Engineer: The target is an ArpU family phage transcriptional regulator from Lactobacillus: MYYLKEFEHWDRKKTAANVQQFLTNDFPIIMSRADKQITDITSPQLNSIPSHTNGNSQEKKVLDHINYVAVFLCVADTYAHMSNDGMKYREIIKLLCLYKLDRNTVSNRLGIDTSTLDKRKVGALCEFANRFEVQKKRREHQVDWIPNFRVPK

The starting design is an antibody Fv: VH: EVQLLESGGGVVQPGGSLRLSCAASGFTFSDSSLNWVRQAPGRGLEWVSAIRVRRDKTYYADSVKGRFTISRDNSKNTLYLQMNSLRAEDTAVYYCAKDHYIKGSRVRLLSFAYWGQGTLVTVSS VL: DIVMTQSPLSLPVTPGEPASISCRSSQSVQLSKYYNFLDWYLQKPGQSPQLLIYLASIRYSGVPDRFSGSGSGTDFTLKISRVEAEDVGVYYCMQSYELPLTFGQGTRLEIK

Modelled complex:
Amino acid sequence: MYYLKEFEHWDRKKTAANVQQFLTNDFPIIMSRADKQITDITSPQLNSIPSHTNGNSQEKKVLDHINYVAVFLCVADTYAHMSNDGMKYREIIKLLCLYKLDRNTVSNRLGIDTSTLDKRKVGALCEFANRFEVQKKRREHQVDWIPNFRVPK
Amino acid sequence: EVQLLESGGGVVQPGGSLRLSCAASGFTFSDSSLNWVRQAPGRGLEWVSAIRVRRDKTYYADSVKGRFTISRDNSKNTLYLQMNSLRAEDTAVYYCAKDHYIKGSRVRLLSFAYWGQGTLVTVSS
Amino acid sequence: DIVMTQSPLSLPVTPGEPASISCRSSQSVQLSKYYNFLDWYLQKPGQSPQLLIYLASIRYSGVPDRFSGSGSGTDFTLKISRVEAEDVGVYYCMQSYELPLTFGQGTRLEIK
Repeated sequence: MYYLKEFEHWDRKKTAANVQQFLTNDFPIIMSRADKQITDITSPQLNSIPSHTNGNSQEKKVLDHINYVAVFLCVADTYAHMSNDGMKYREIIKLLCLYKLDRNTVSNRLGIDTSTLDKRKVGALCEFANRFEVQKKRREHQVDWIPNFRVPK
Repeated sequence: EVQLLESGGGVVQPGGSLRLSCAASGFTFSDSSLNWVRQAPGRGLEWVSAIRVRRDKTYYADSVKGRFTISRDNSKNTLYLQMNSLRAEDTAVYYCAKDHYIKGSRVRLLSFAYWGQGTLVTVSS
Repeated sequence: DIVMTQSPLSLPVTPGEPASISCRSSQSVQLSKYYNFLDWYLQKPGQSPQLLIYLASIRYSGVPDRFSGSGSGTDFTLKISRVEAEDVGVYYCMQSYELPLTFGQGTRLEIK
């Protein structure tokens, strides 16, 4: 239960708020810059081919695109590995944070009251933060910027 | 022009220690990611360690983890590799290598655009 | 660790003829479907390695256009359209997709 020990060092509410703000406000811009859509998280396409040229301005565009794609993949892979058992954490992230459905609509779809949804939402966002760290460590040698969600107590 | 010059190599007994230095010039040292790469005599290249910009985040190959420490001194433009508990398999030419960096980019490719001449470390009884 | 396997390990070439070196990785080194984190290096006799190609296909500054890189995912090729005497040395591929960074075992190119 290694993940349980890590939760003792982090502020759950502030960590969850960071994830929610990122997914709501920043991630749509990152998707646009990476030429990705929400459906690419749930049904990845086998598309390719950024153009390459010689020259610093074109090389910088390639490197900037690599950064946006890497951050996108951290989110997509985190989402794909989230638990979706009786607590339905992955489904909660999808409906509330990615598709941005209103709280009452999600509560009704999941068959739980809004108080239960609010508690599960915090849990889902904290699980996202912890699993995101695994994906971040895979890619941080390639890129200088990947978000940091976890807040010390 | 970018220049990297390694020093500190020599002959040492198993279990001994050495500190390698890499003197750097011709670029903004504090903005660079720097690496040690080694080559055993007659053998191929092996990545050893990296230190990345600003936070001095460090990375190590498993074969040296816990025994080697990479560091740098930005005031002296010098990269270091402290090698402890040396073993015969650590015998190699050690190269200092610098990444390919485009200013303003959020990405640092660990593509070694510049290399020093190397310094030989021999671990022998 | 990602194992990089080069072929051939020894490559004798007549000057003016083409040369081709293969590099295979044990896992994909491709970020999504866009970028391959694969470099090629040349180590000339008595010298330090030098970067030839990065991101699988981009020639580093000053590298002659007779050198070209191609491939994606796990299979990569370095081609020299017409080998010159100065191209003699050992060629290494390297992946930077994940740590530890790993090199192929090397391909020795020689003039026959």

How does it sit?

Analyst: CDR-H3 and CDR-L1 cover the target helix running through Glu59, Leu63, Ile66 and Leu73, while CDR-H2, CDR-H3 and CDR-L3 hold the loop from Glu140 to Asp144. Numbering is sequential along each chain; binder residues are marked VH or VL, and the rest are the target's. All structures and outcomes here are a model's predictions, plausible but unverified by measurement. Each mutant is built on the best design so far, the template.

Engineer: Take VH V107I + VL I58S. VH Val107 rests against Leu63, Ile66, Asn67 and Val143; VL Ile58 has no stable contact. Is this an improvement?

Analyst: No, it's a predicted step backward. VH Ile107 trades Asn67 for Gln142, and VL Ser58 makes no lasting contact. The extra methyl may fit poorly between helix and loop, though either change could be responsible.

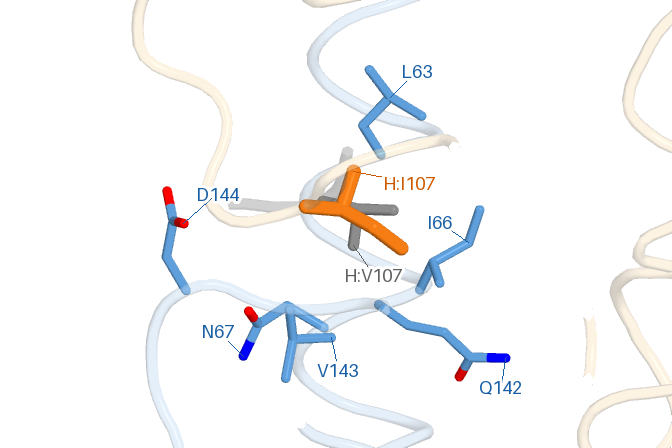
VH V107I amid Leu63, Ile66, Asn67, Gln142 and Val143, with the old side chain gray, the new orange and target residues blue. Throughout, dashed lines are the polar contacts of just the one model drawn; only those that persist from model to model count as bonds in the text.

Engineer: Neither serine in VH S32N + S33D holds the target. How does that mutant compare?

Analyst: It is predicted to outperform the template and replaces it. Neither new residue makes steady contact, but VH Arg52 and VH Arg108 gain hydrogen bonds to the backbone of Glu140 and Gln142, respectively. The benefit may be indirect, through the shape of neighboring loops.

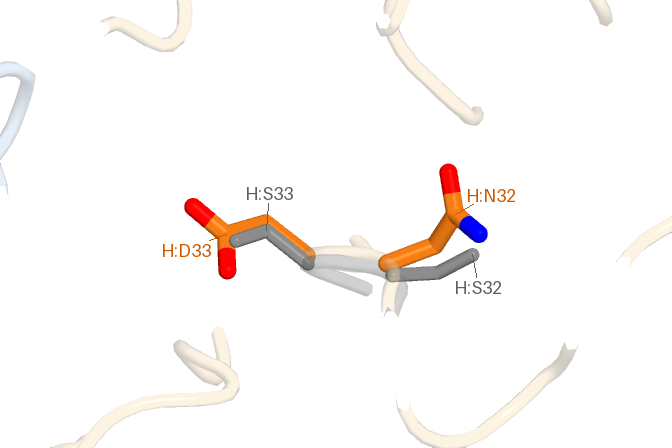
VH S32N + S33D, with no target residue near enough to draw.

Engineer: In VH H100D + VL Y97W, the histidine hydrogen-bonds to Glu59, and the tyrosine's backbone to His141. Better or worse?

Analyst: Worse, by prediction. VL Trp97 adds contact with Arg139, but VH Asp100 loses Glu59. Replacing a hydrogen-bond partner with a like charge probably works against that glutamate.

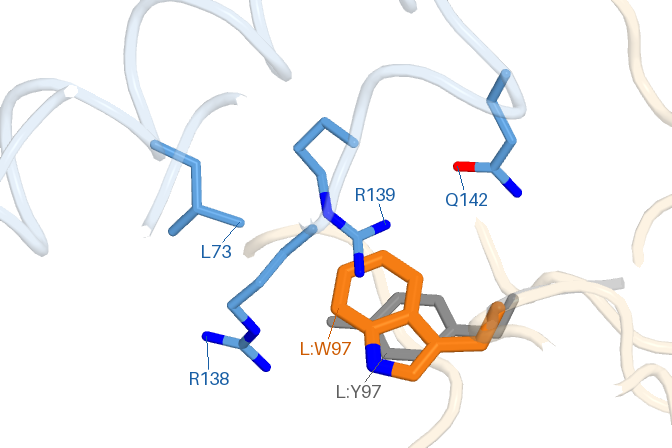
VL Y97W with Leu73, Arg138, Arg139 and Gln142.

Engineer: Does VH K103T + VL L55Y improve binding? The lysine grazes Lys60, and the leucine lies against Ile66.

Analyst: No, it's predicted to be a large step backward. The model finds no reliable placement, so there are no contacts to read. Tyrosine may be too bulky beside Ile66, but the changes can't be separated.

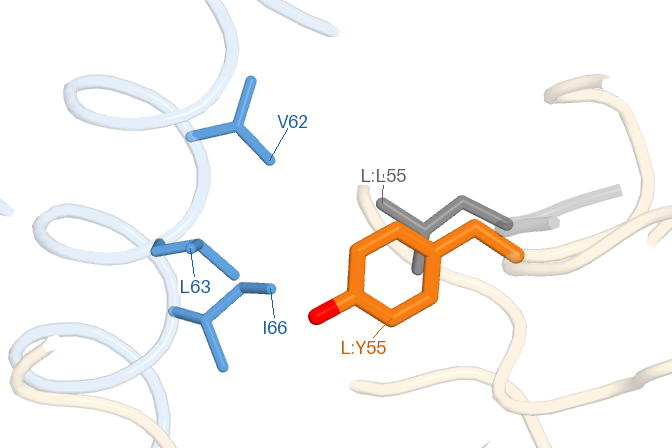
VL L55Y with Val62, Leu63 and Ile66.

Engineer: How does VL L31M + Y35V compare? The leucine touches Val69 and Leu73; the tyrosine covers Val62, His65 and Ile66 and hydrogen-bonds to His65.

Analyst: Its predicted affinity falls far short. VL Met31 shifts to Ile66, Val69 and Ala70, while VL Val35 keeps only Ile66. Valine has neither the ring's reach nor its hydroxyl, which likely explains much of the drop.

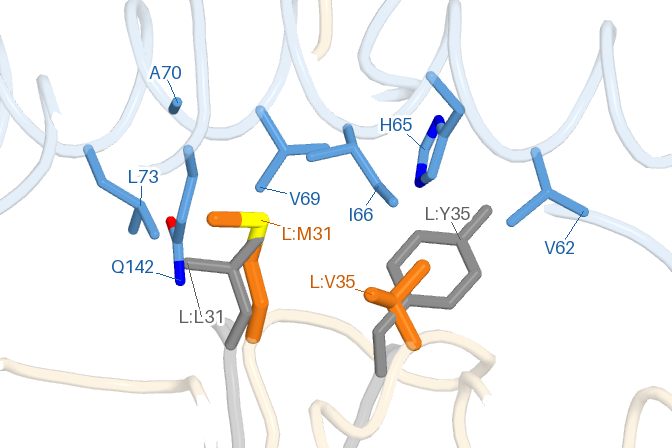
VL L31M + Y35V along Val62, His65, Ile66, Val69, Ala70 and Leu73.

Engineer: With VL L55M + I58L, the original leucine meets Ile66 and the isoleucine just brushes Asn56. Better or worse?

Analyst: Neither; predicted binding is about equal, and the template stays. VL Met55 skims Val62 and Ile66, and VL Leu58 has no stable partner. These edge positions seem to tolerate similar nonpolar side chains.

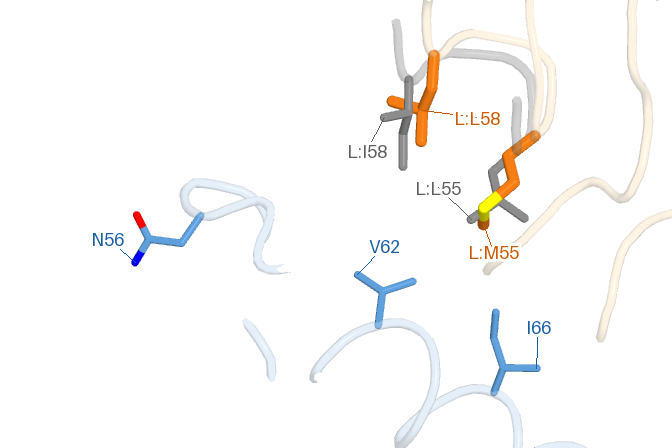
VL L55M + I58L with Asn56, Val62 and Ile66.

Engineer: Consider VH L110K + VL L31Y. VH Leu110 lightly touches His141 and Gln142, and VL Leu31 sits on Val69 and Leu73. An improvement?

Analyst: Yes, a predicted improvement, and both changes carry forward. VH Lys110 lies against His141, its backbone hydrogen-bonding to Gln142. VL Tyr31 spans Ile66, Val69, Ala70, Leu73 and Arg139. The ring plausibly covers the nonpolar patch more fully, and lysine's long chain may suit the polar loop, but neither is isolated.

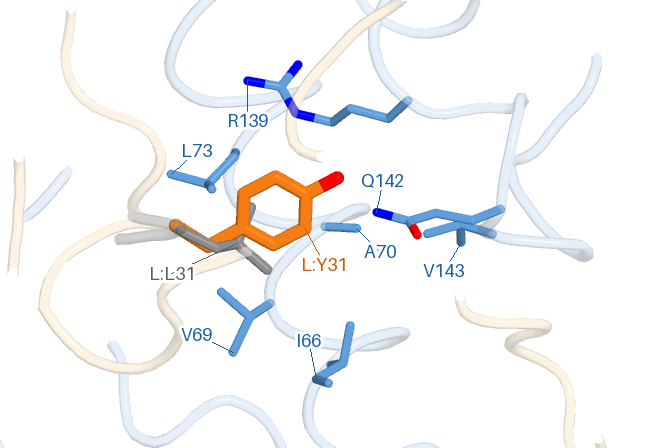
VL L31Y with Ile66, Val69, Ala70, Leu73 and Arg139.

Engineer: How does VH S105L + R106K compare? The serine grazes Lys60, Leu63 and Asp144; the arginine leans on Asn67 and pairs backbones with Asp144.

Analyst: It falls well short in predicted affinity. VH Leu105 settles on Lys60 and Leu63. VH Lys106 keeps the backbone pairing but leaves Asn67 for Trp145, and VH Val107 loses Val143. Added bulk or the missing flat guanidinium group may unsettle CDR-H3.

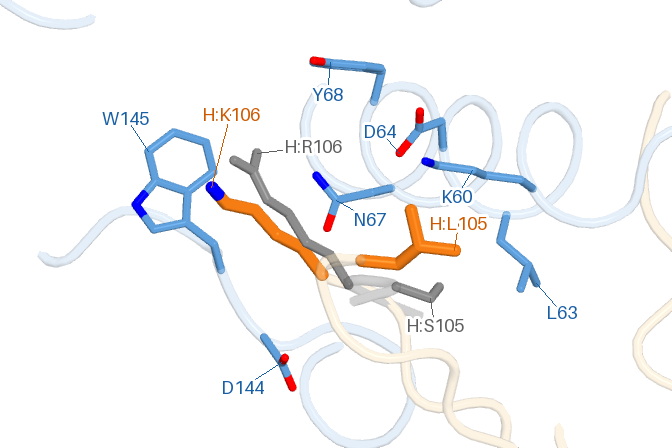
VH S105L + R106K with Lys60, Leu63, Asp64, Asn67, Tyr68, Asp144 and Trp145.

Engineer: In VL Y35L + L55H, the tyrosine holds Val62, His65 and Ile66, and the leucine also meets Ile66. Better or worse?

Analyst: Much worse, in the prediction, with no dependable docking. Leucine cannot replace the tyrosine's hydrogen bond to His65, and histidine puts a polar ring by Ile66. Either could weaken the hold on the helix.

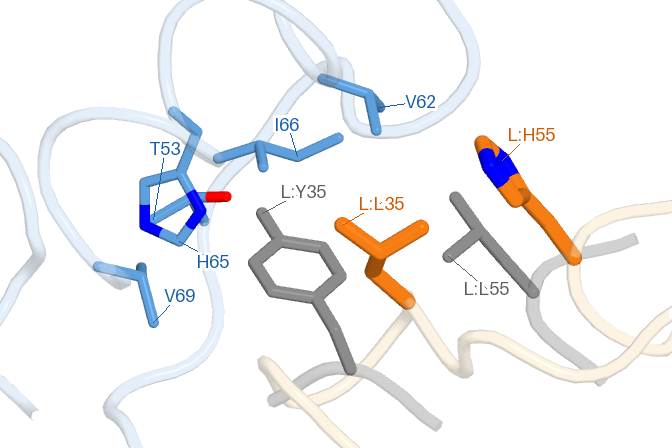
VL Y35L + L55H with Thr53, Val62, His65, Ile66 and Val69.

Engineer: Is VH K110G + VL L99Y an improvement? Both old side chains touch His141, and the lysine's backbone bonds to Gln142.

Analyst: No, a large predicted setback, and the complex is too uncertain to inspect. Glycine may remove support on one side of His141 while tyrosine crowds another.

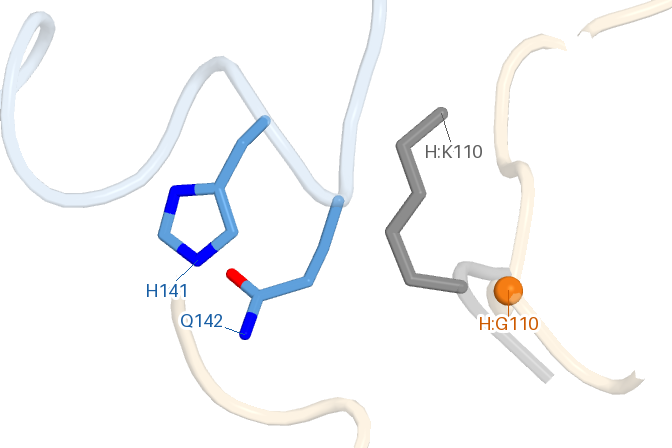
VH K110G with His141 and Gln142.

Engineer: How does VH K57Y + VL I58Q compare? Neither old residue has a steady contact in this template.

Analyst: It outperforms the template in predicted binding and takes its place. The new residues lack steady contacts too, so the cause is unclear. Elsewhere, VH Arg52 gains hydrogen bonds to the Gln142 and Val143 backbone, and VH Tyr59 bonds to Glu140, suggesting that CDR-H2 seats better.

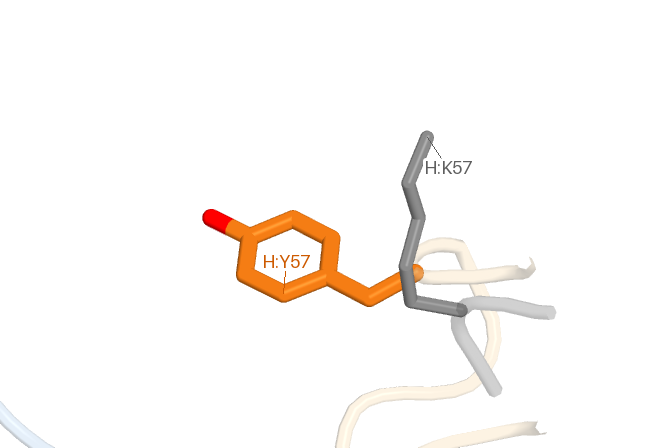
VH K57Y, with no target residue within drawing range.

Engineer: For VH Y59S + VL L101N, the tyrosine bonds to Glu140 and rests on His141, which the leucine only brushes. Better or worse?

Analyst: Predicted to be far worse, with no trustworthy arrangement. Serine is probably too short to reach Glu140, and both changes remove nonpolar surface around His141.

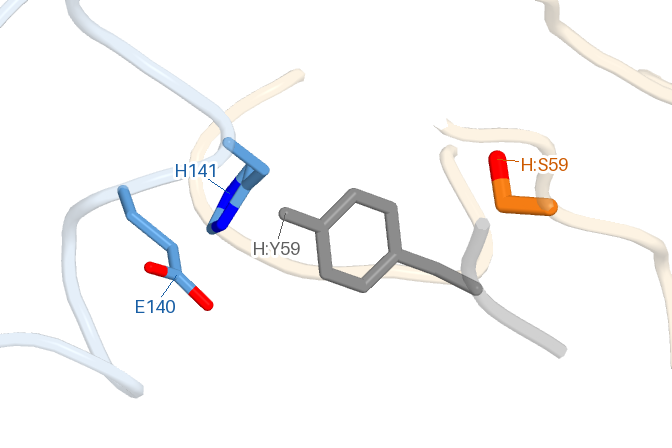
VH Y59S with Glu140 and His141.

Engineer: Does VH G104E + VL Y31G improve matters? The glycine lies near Lys60 and Asp64; the tyrosine covers Ile66, Val69, Ala70, Leu73 and Arg139.

Analyst: No, it's a big step backward in the model, which cannot place it confidently. Removing the ring would uncover the nonpolar patch, while glutamate might repel Asp64 or strain the CDR-H3 backbone.

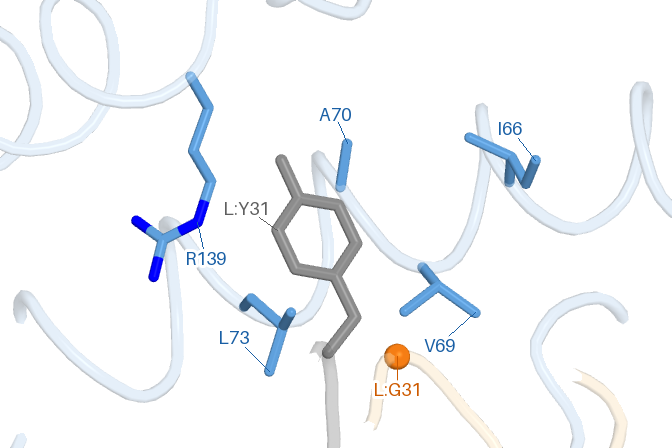
VL Y31G with Ile66, Val69, Ala70, Leu73 and Arg139.

Engineer: How does VH R106G + VL F37Y compare? The arginine now contacts Asp64, Asn67, Tyr68 and Asp144, despite the like charge of nearby Arg33. The phenylalanine touches Ile66 and Gln142.

Analyst: It is predicted to fall far short, with no convincing bound structure. Glycine forfeits the arginine's packing and its hydrogen bond to Tyr68, and the added hydroxyl may not fit between helix and loop.

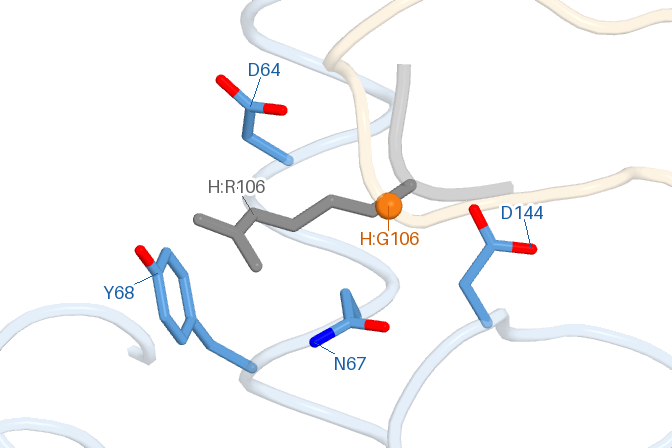
VH R106G with Asp64, Asn67, Tyr68 and Asp144.

Engineer: Which design is best overall?

Analyst: The one carrying VH S32N + S33D + K57Y + L110K and VL L31Y + I58Q. It has a confidently modelled interface and far better predicted binding than the start: VH: EVQLLESGGGVVQPGGSLRLSCAASGFTFSDNDLNWVRQAPGRGLEWVSAIRVRRDYTYYADSVKGRFTISRDNSKNTLYLQMNSLRAEDTAVYYCAKDHYIKGSRVRLKSFAYWGQGTLVTVSS VL: DIVMTQSPLSLPVTPGEPASISCRSSQSVQYSKYYNFLDWYLQKPGQSPQLLIYLASQRYSGVPDRFSGSGSGTDFTLKISRVEAEDVGVYYCMQSYELPLTFGQGTRLEIK

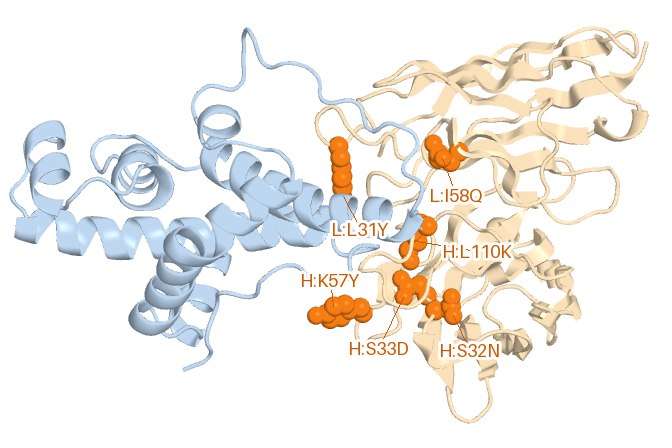
The final complex, target pale blue and binder pale orange, with side chains that differ from the start as orange spheres.

Engineer: What does this target want from a binder?

Analyst: On the helix, the predictions favor broad aromatic cover: VL Tyr31 over Val69 and Leu73, and VL Tyr35 over Val62 and Ile66, bonding to His65. Nonpolar VH Val107, VL Phe37 and VL Leu55 surround Ile66, while VH His100 and VL Tyr54 hydrogen-bond to Glu59.

On the loop, they favor long, positive side chains and backbone hydrogen bonds. VH Arg52 and VH Arg108 form salt bridges with Asp144, and VH Arg106 links helix to loop. VH Lys110, VH Tyr59 and VL Leu99 enclose His141. Positions without direct contact, such as VH 32, 33 and 57, may help indirectly.

Since the changes come in pairs, individual roles remain inferences. The predictions argue against shrinking the contact tyrosines or long basic residues, placing an acid beside Glu59 or Asp64, and adding bulk or polarity around Ile66 at VH 107, VL 37 or VL 55.